Designing a nanobody against a chemoreceptor zinc-binding protein

The target is a chemoreceptor zinc-binding protein from Pseudomonadota: MSAFFFQRINDHIQYLNRLQRALDKAEDFTCSTCHECKLGIWFDQEGKDEVTACGMDPQALAEPHTAFHDACFRALECRHAGDAAGERAAITEMYKHSNTLINLLMELDKAGQAKK

The starting nanobody, numbered sequentially rather than by an antibody scheme, is: QVQLVESGGGLVQAGGSLRLSCAVSGRRLGIVSNGWFRQAPGKEREFVATIKWSDDSQLYADSVKGRFTISRDTAKNMVFLQMNSLKIEDTALYYCAVIGREFNEEYNYFTYKLYWGQGTQVTVSS

In silico complex, binder last:
């Protein structure tokens, strides 16, 4: 289902919004691994096969997704250590990887349309 | 502040038609894609249709293909859903969604954002 990837984008953006709210309010945030968020659960269960069916190597999606969550953990580590410059750099990497991930999901959505 | 306002819902008999509208207002938002979703009582929100802002390409859920048409007016930042041959199964709260790019001033970087409207009720009676 080609529209299915729009829902994957929604799942990721909702996670990013919760994180951004916590950052804006200086609240604690518990980072999940790339296997615990809604996008990751879908990917581990169904997404690898769906991505392959659209002509993309699932690793191409997994890499920026993992890098996003790794950057989230680094931002939190830097915050706890009082390293403001490190925290800012990690958050910038979070957004970079998030944009890469979203762009790939949009490509998958387009590829899925072509196969239908 | 970005806002989405849906309109056009209501009560209609099976076989009838409705046209939903979604107006996008607020900050400078680089709209990338618009979508319609729906949620019936006791069910999860499901995809209905999307349209890409750049090339007008459209996608529909199988359950509505041939009956619903998504369209847009880029000058007015509006998106529409023409719903024909309505069925009782189409009864739901219909949500407009927008993916856009906006500038994050704190990190000096463009990011993607997803915005949802409050929804407009469509009720199809027999």
């Amino acid at each position: 289902m080609s529209a299915f990837f729009f829902q994957r984008i929604n799942d990721h953006i909702q996670y990013l919004n919760r994180l951004q709210r916590a950052l804006d309010k200086a609240e604690d945030f518990t980072c999940s691994t790339c296997h615990e968020c809604k996008l990751g659960i879908w990917f581990d269960q169904e997404g690898k096969d769906e991505v392959t069916a659209c002509g993309m190597d699932p690793q191409a999606l997994a890499e920026p997704h993992t890098a996003f969550h790794d950057a989230c953990f680094r931002a939190l580590e830097c915050r706890h250590a009082g390293d403001a410059a490190g925290e800012r750099a990690a958050i910038t990497e979070m957004y970079k990887h998030s944009n890469t991930l979203i762009n790939l999901l949009m490509e998958l959505d387009k590829a899925g349309q072509a196969k239908k | 502040q970005v806002q989405l306002v849906e309109s056009g819902g209501g009560l209609v008999q099976a076989g009838g038609s409705l046209r939903l509208s979604c107006a996008v207002s607020g900050r400078r938002l680089g709209i990338v894609s618009n979508g319609w979703f729906r949620q019936a009582p006791g069910k999860e929100r499901e995809f209905v249709a999307t349209i890409k802002w750049s090339d007008d390409s459209q996608l529909y859920a199988d359950s509505v293909k041939g009956r619903f048409t998504i369209s847009r007016d880029t000058a007015k930042n509006m998106v529409f859903l023409q719903m024909n041959s309505l069925k009782i199964e189409d009864t739901a709260l219909y949500y407009c969604a927008v993916i856009g790019r906006e500038f994050n001033e704190e990190y000096n970087y463009f990011t993607y954002k997803l915005y949802w409207g409050q929804g407009t009720q469509v009720t199809v009676s027999s």

None of these binders has been made or tested; all structures and binding effects are predictions.

1. How does a binder with Asp55 to Tyr and Leu59 to Asn, both in CDR2, compare with the starting sequence? Its predicted affinity falls short. Originally Asp55 grazes the target's Lys110, and Leu59 rests against the target's Ser2 and Gln113. The variant has no reliable modelled pose. Losing either the negative charge or the hydrophobic side chain could be responsible. The starting design remains the parent sequence, the best so far and the basis for the next round.

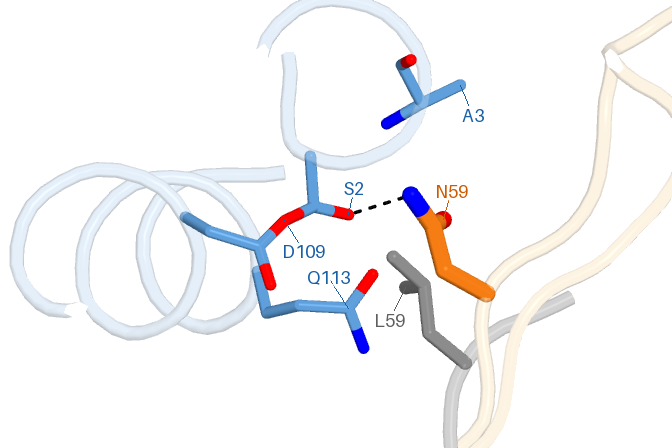
Leu59 to Asn near the target's Ser2, Ala3, Asp109 and Gln113, with the old side chain gray, the new one orange and target residues blue. Only one of the repeated predictions is pictured each time, with dashes for its possible hydrogen bonds; the discussion ignores those that don't recur across predictions.

2. Does Tyr107 to Leu, in CDR3, make the binder less effective? No, it is predicted to bind more effectively. The tyrosine lies against the target's Arg88, Ile91 and Tyr95, whereas leucine keeps only Tyr95. The contacts alone do not explain the gain, though a smaller hydrophobic side chain may let the loop settle more comfortably against this helix. Leu107 enters the parent sequence.

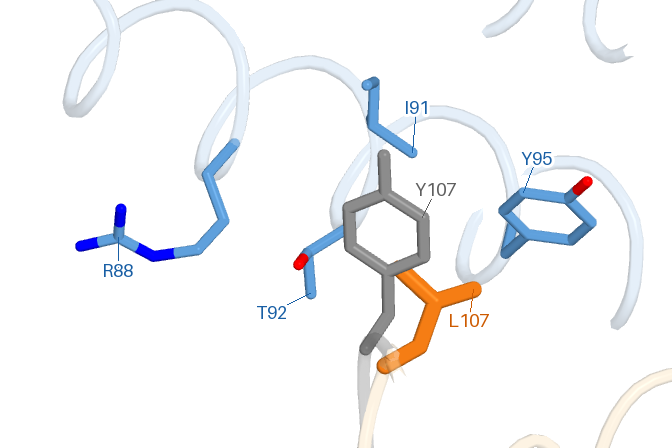
Tyr107 to Leu, with the target's Arg88, Ile91, Thr92 and Tyr95.

3. What would you expect Ile99 to Leu and Leu114 to Tyr, both in CDR3, to do to binding? They are predicted to weaken it greatly. In the parent sequence, Ile99 meets the target's Phe6 and Ile9, while Leu114 covers Phe6, Asn10 and Ile13 on the same helix. No dependable pose emerges for the variant. Reshaping neighbors on this largely hydrophobic patch may spoil their fit, especially given tyrosine's bulk, but their effects cannot be separated. Neither is kept.

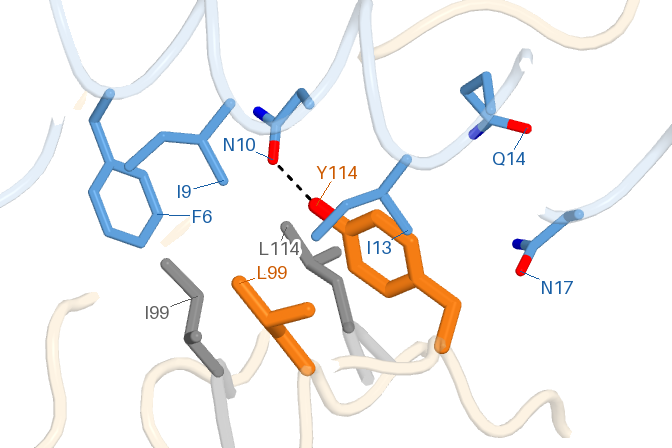
Ile99 to Leu and Leu114 to Tyr, with the target's Phe6, Ile9, Asn10, Ile13, Gln14 and Asn17.

4. If we introduce Tyr109 to Arg in CDR3, does binding go down? Yes, predicted binding drops sharply. The tyrosine packs against the target's Lys96 and Asn99, and with arginine the binder cannot be placed confidently. An aromatic ring can lie along the carbon chain of a lysine, whereas arginine probably offers a poorer packing surface and brings a repelling positive charge. The parent sequence keeps Tyr109.

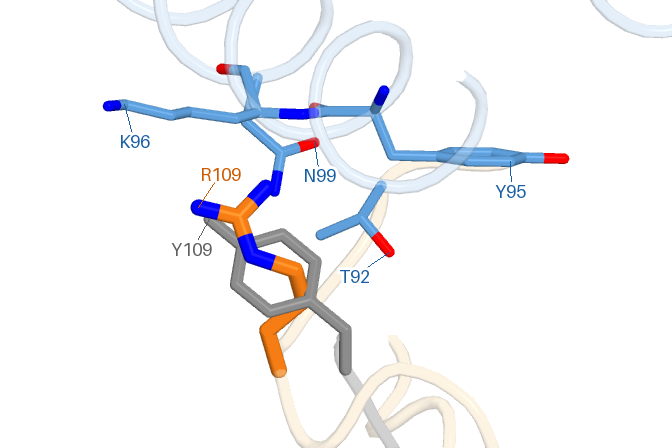
Tyr109 to Arg, with the target's Thr92, Tyr95, Lys96 and Asn99.

5. Is Asp55 to Asn, in CDR2, likely to hurt the interaction? Yes, the prediction is that it hurts badly. Asp55 only brushes the target's Lys110, yet the variant has no trustworthy pose, and so light a contact hardly explains the loss. Asparagine is similar in size but neutral, so a longer-range attraction to the lysine may matter. That would also fit round 1, where tyrosine removes the same charge. Asp55 stays.

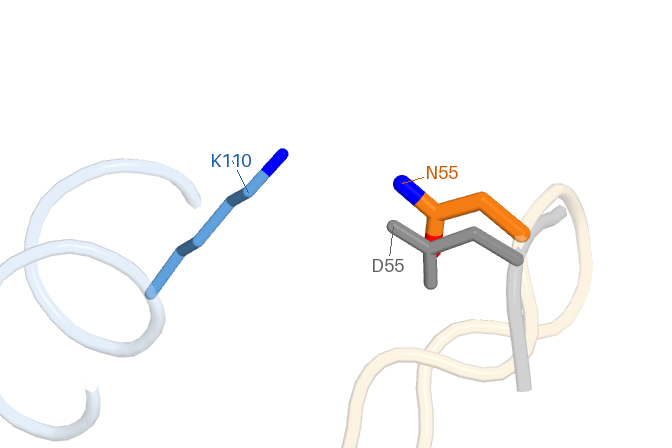
Asp55 to Asn, with the target's Lys110.

6. Do Arg101 to Lys and Tyr112 to Gly, both in CDR3, weaken the interaction? Yes, they weaken it severely in the prediction. Arg101 has no consistent target contact, but Tyr112 lies across the target's Asn99, Ile102, Asn103 and Met106 and hydrogen bonds to Asn103. The variant yields no reliable pose. Glycine removes that whole side chain and loosens the backbone, making it the likelier cause, although neither replacement is tried alone. Both are dropped.

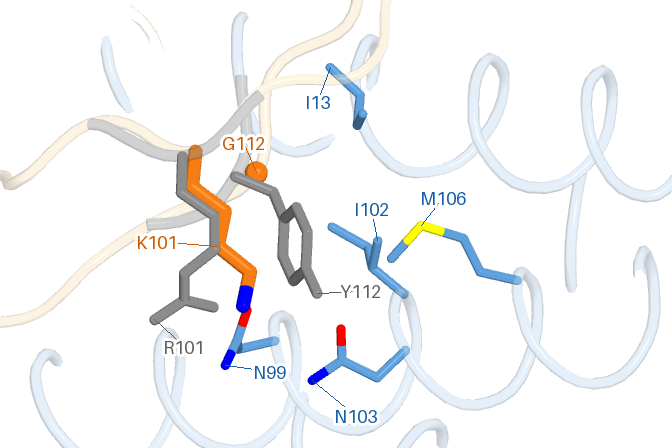
Arg101 to Lys and Tyr112 to Gly, with the target's Ile13, Asn99, Ile102, Asn103 and Met106.

7. How does the variant with Ser33 to Gln in CDR1 and Tyr109 to Phe in CDR3 compare with the parent sequence? It comes out ahead in predicted affinity. Serine scarcely reaches the target's Phe6, while the longer glutamine packs against it and hydrogen bonds to the target's Asp109. At binder position 109, the ring loses its hydroxyl and shifts from the target's Lys96 and Asn99 to Thr92, Tyr95 and Lys96. Either the added reach or the more hydrophobic ring could help, and both are carried forward.

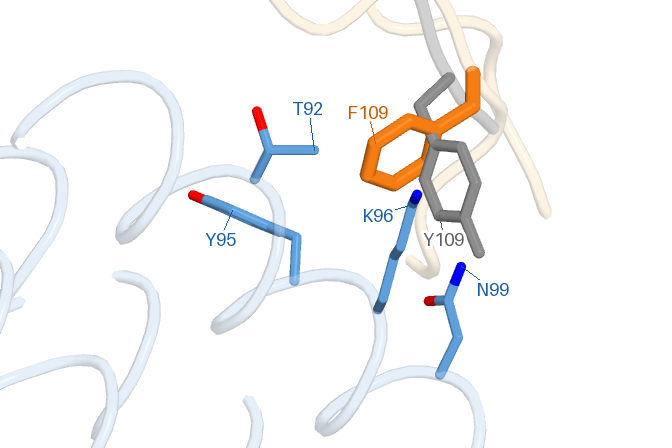
The binder's Tyr109 to Phe, with the target's Thr92, Tyr95, Lys96 and Asn99.

8. Do Ile99 to Asp and Thr111 to Pro, both in CDR3, make the binder less effective? Yes, it is predicted to bind less effectively. Ile99 packs against the target's Phe6, Ile9 and Met106, but aspartate merely skims Met106. Proline keeps threonine's contact with the target's Tyr95. The pose shifts: the binder's Phe47 and Thr50 reach Phe6 as its Ala97 lets go, and its Arg101 gains a hydrogen bond to the target's Asn103. The binder's Phe109 and Tyr112 lose the target's Thr92 and Asn99, respectively. A charge among hydrophobic residues is a plausible cause, though proline may also strain the loop. Neither replacement is kept.

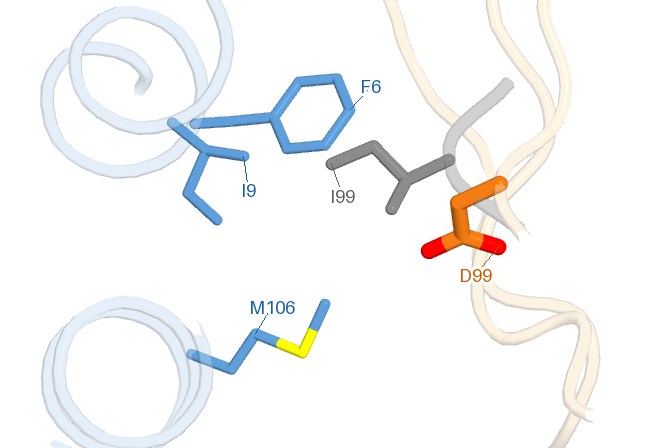
Ile99 to Asp, with the target's Phe6, Ile9 and Met106.

9. What would you expect from Leu59 to Ala in CDR2 together with Leu114 to Tyr in CDR3? Binding is predicted to weaken. Leu59 now lies against the target's Phe4 and Gln113, whereas alanine only grazes its Met1. Tyr114 retains leucine's contacts with the target's Phe6, Asn10 and Ile13 and adds Ile9. Elsewhere, some contacts shift toward the start of the target chain, and the binder's Ala97 and Ile99 lose the target's Phe6 and Met106, respectively. Alanine may be too short, or tyrosine may crowd its neighbors, as it might in round 3. The parent sequence is unchanged.

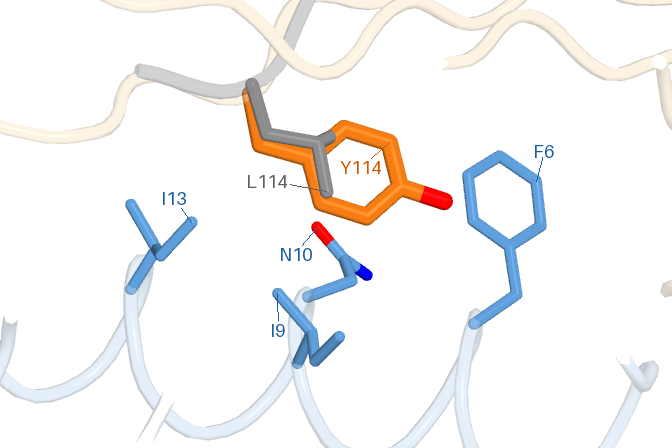
Leu114 to Tyr, with the target's Phe6, Ile9, Asn10 and Ile13.

10. If we introduce Lys52 to Arg in CDR2, does binding go down? No, predicted binding goes up. Both side chains hydrogen bond to the backbone of the target's Met106 and pack against its Lys110. Arginine also brings its positive charge close to that lysine, so the contacts give no obvious reason for the gain. Its flat guanidinium group may pack better or offer a better hydrogen-bond geometry. Arg52 joins the parent sequence.

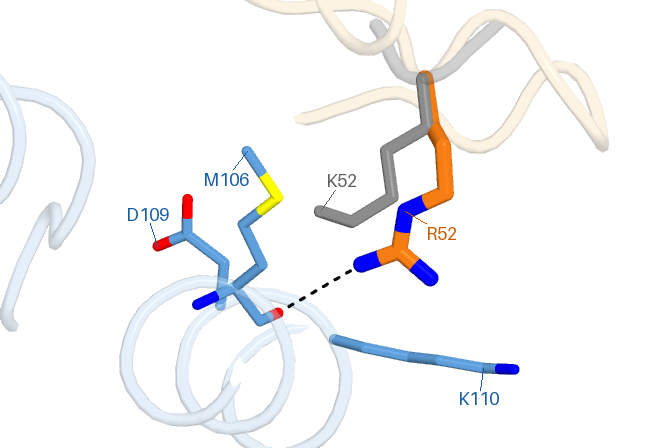
Lys52 to Arg, with the target's Met106, Asp109 and Lys110.

11. Are Ala97 to Ile and Phe109 to Arg, both in CDR3, likely to hurt the interaction? Yes, the predicted harm is large. Isoleucine touches the target's Phe6, as alanine does. Arginine, however, gives up the ring's contacts with the target's Thr92 and Tyr95 and keeps only Lys96. Other contacts rearrange, with the binder's Tyr112 losing its packing against the target's Asn103 and its Leu114 leaving Phe6. Round 4 makes arginine the main suspect, although the bulk of Ile97 could contribute. Both are discarded.

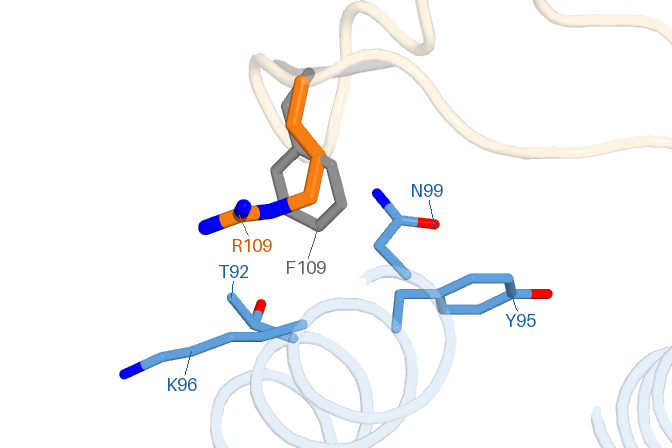
Phe109 to Arg, with the target's Thr92, Tyr95, Lys96 and Asn99.

12. Do Lys113 to Gly and Leu114 to Ile, both in CDR3, weaken the interaction? No, the modelled interaction tightens. Binder position 113 makes only glancing contact with the target's Ile13 before and after, and isoleucine covers the same target residues as leucine: Phe6, Asn10 and Ile13. These contacts leave the gain unexplained. Glycine may relax the loop, or isoleucine's branching may fit the helix more closely. Both pass into the parent sequence.

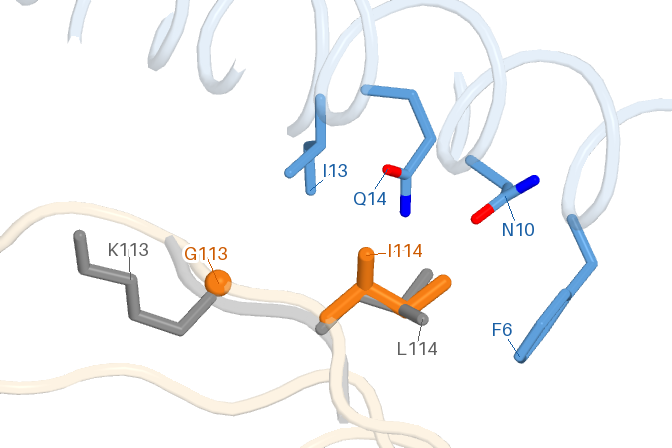
Lys113 to Gly and Leu114 to Ile, with the target's Phe6, Asn10, Ile13 and Gln14.

13. How does the variant with Leu59 to Ile in CDR2 and Leu107 to Phe in CDR3 compare with the parent sequence? Its predicted affinity is lower. Leu59 touches the target's Ser2, Ala3 and Gln113, but isoleucine retains only Gln113. At position 107, leucine's contacts with the target's Thr92 and Tyr95 give way to Arg88, Ile91 and Tyr95, as with the original tyrosine. The binder's Arg52 and Glu106 regain hydrogen bonds to the target's Met106 and Arg88, evidently without making up the difference. A ring at 107 may again fit less well, or the lost reach at 59 may matter. Both leucines stay.

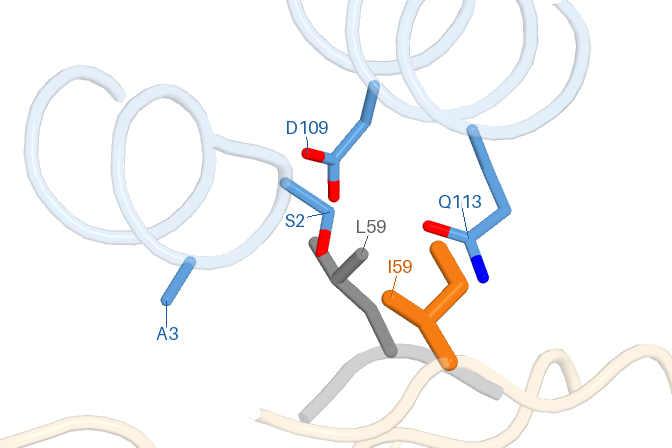
Leu59 to Ile, with the target's Ser2, Ala3, Asp109 and Gln113.

14. Do Ile99 to Leu and Phe110 to Pro, both in CDR3, make the binder less effective? No, it is predicted to be more effective. Of isoleucine's target partners, Phe6, Ile9 and Met106, leucine keeps only Ile9. Proline preserves the backbone hydrogen bond to the target's Asn99 and may stiffen the loop in a useful shape. The binder's Gln33 and Thr50 gain hydrogen bonds to the backbone of the target's Met1, while its Val32 and Leu59 lose the target's Met106 and Ala3, respectively. Neither replacement can be credited alone, but the loss in round 3 now seems tied to Tyr114 or that particular pairing. Both are carried forward.

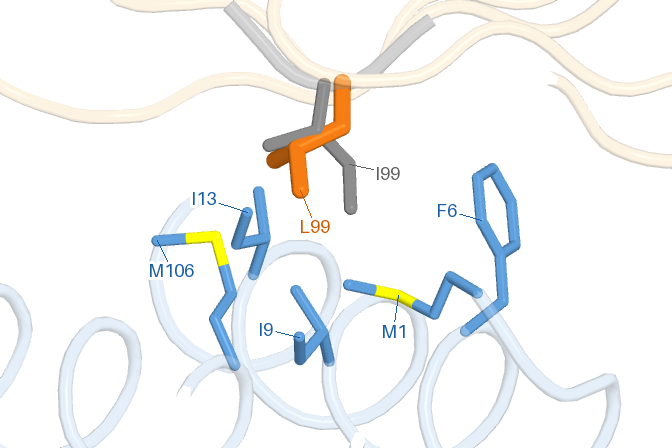
Ile99 to Leu, with the target's Met1, Phe6, Ile9, Ile13 and Met106.

15. What would you expect Gly30 to Arg in CDR1 and Gln58 to Thr in CDR2 to do to binding? Essentially nothing, according to the prediction. Neither position has a lasting target contact before or after, which probably explains the tolerance. The parent sequence stays as it is.

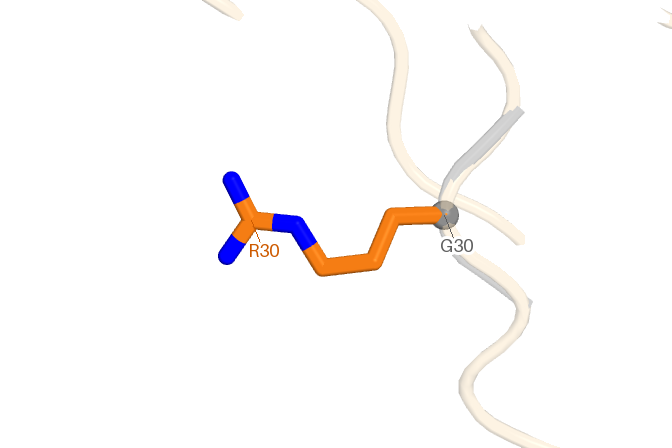
Gly30 to Arg, with no target residue close enough to be drawn.

The best design is the one from round 14, with a confidently modelled interface and much stronger predicted binding than the start. It carries Gln33, Arg52, Leu99, Leu107, Phe109, Pro110, Gly113 and Ile114.

Its sequence is: QVQLVESGGGLVQAGGSLRLSCAVSGRRLGIVQNGWFRQAPGKEREFVATIRWSDDSQLYADSVKGRFTISRDTAKNMVFLQMNSLKIEDTALYYCAVLGREFNEELNFPTYGIYWGQGTQVTVSS

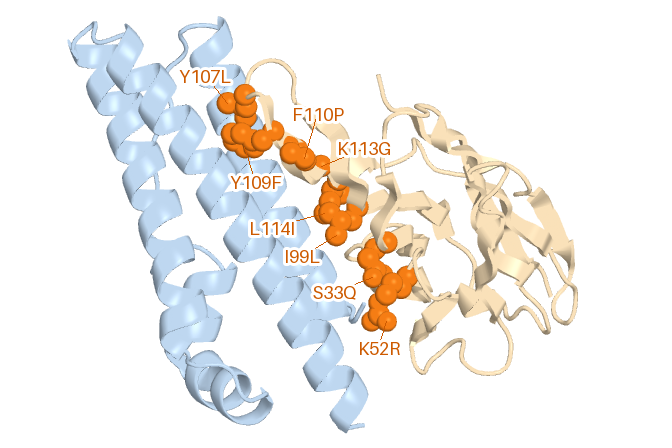
The final complex, with the target pale blue, the binder pale orange and side chains that differ from the start as orange spheres.

On the target's helical patch of Phe6, Ile9, Asn10 and Ile13, the predictions favor hydrophobic cover. The binder supplies it with framework Phe37 and Trp116, a small Ala97, and aliphatic side chains at 99 and 114. Along the target's helix from Thr92 to Met106, they favor leucine at binder position 107, an aromatic ring at 109, and Tyr112 with its hydrogen bond to Asn103. Binder position 110 bonds through its backbone and accepts proline. Near the target's Lys110, they favor the binder's Arg52 and Asp55, while its Gln33 and Leu59 reach the start of the target chain.

The clearest things to avoid are arginine at binder position 109 and loss of the charge at 55. The predictions also disfavor aspartate at 99, glycine at 112, tyrosine at 114 and replacing Leu59, though each of these is seen only alongside another replacement.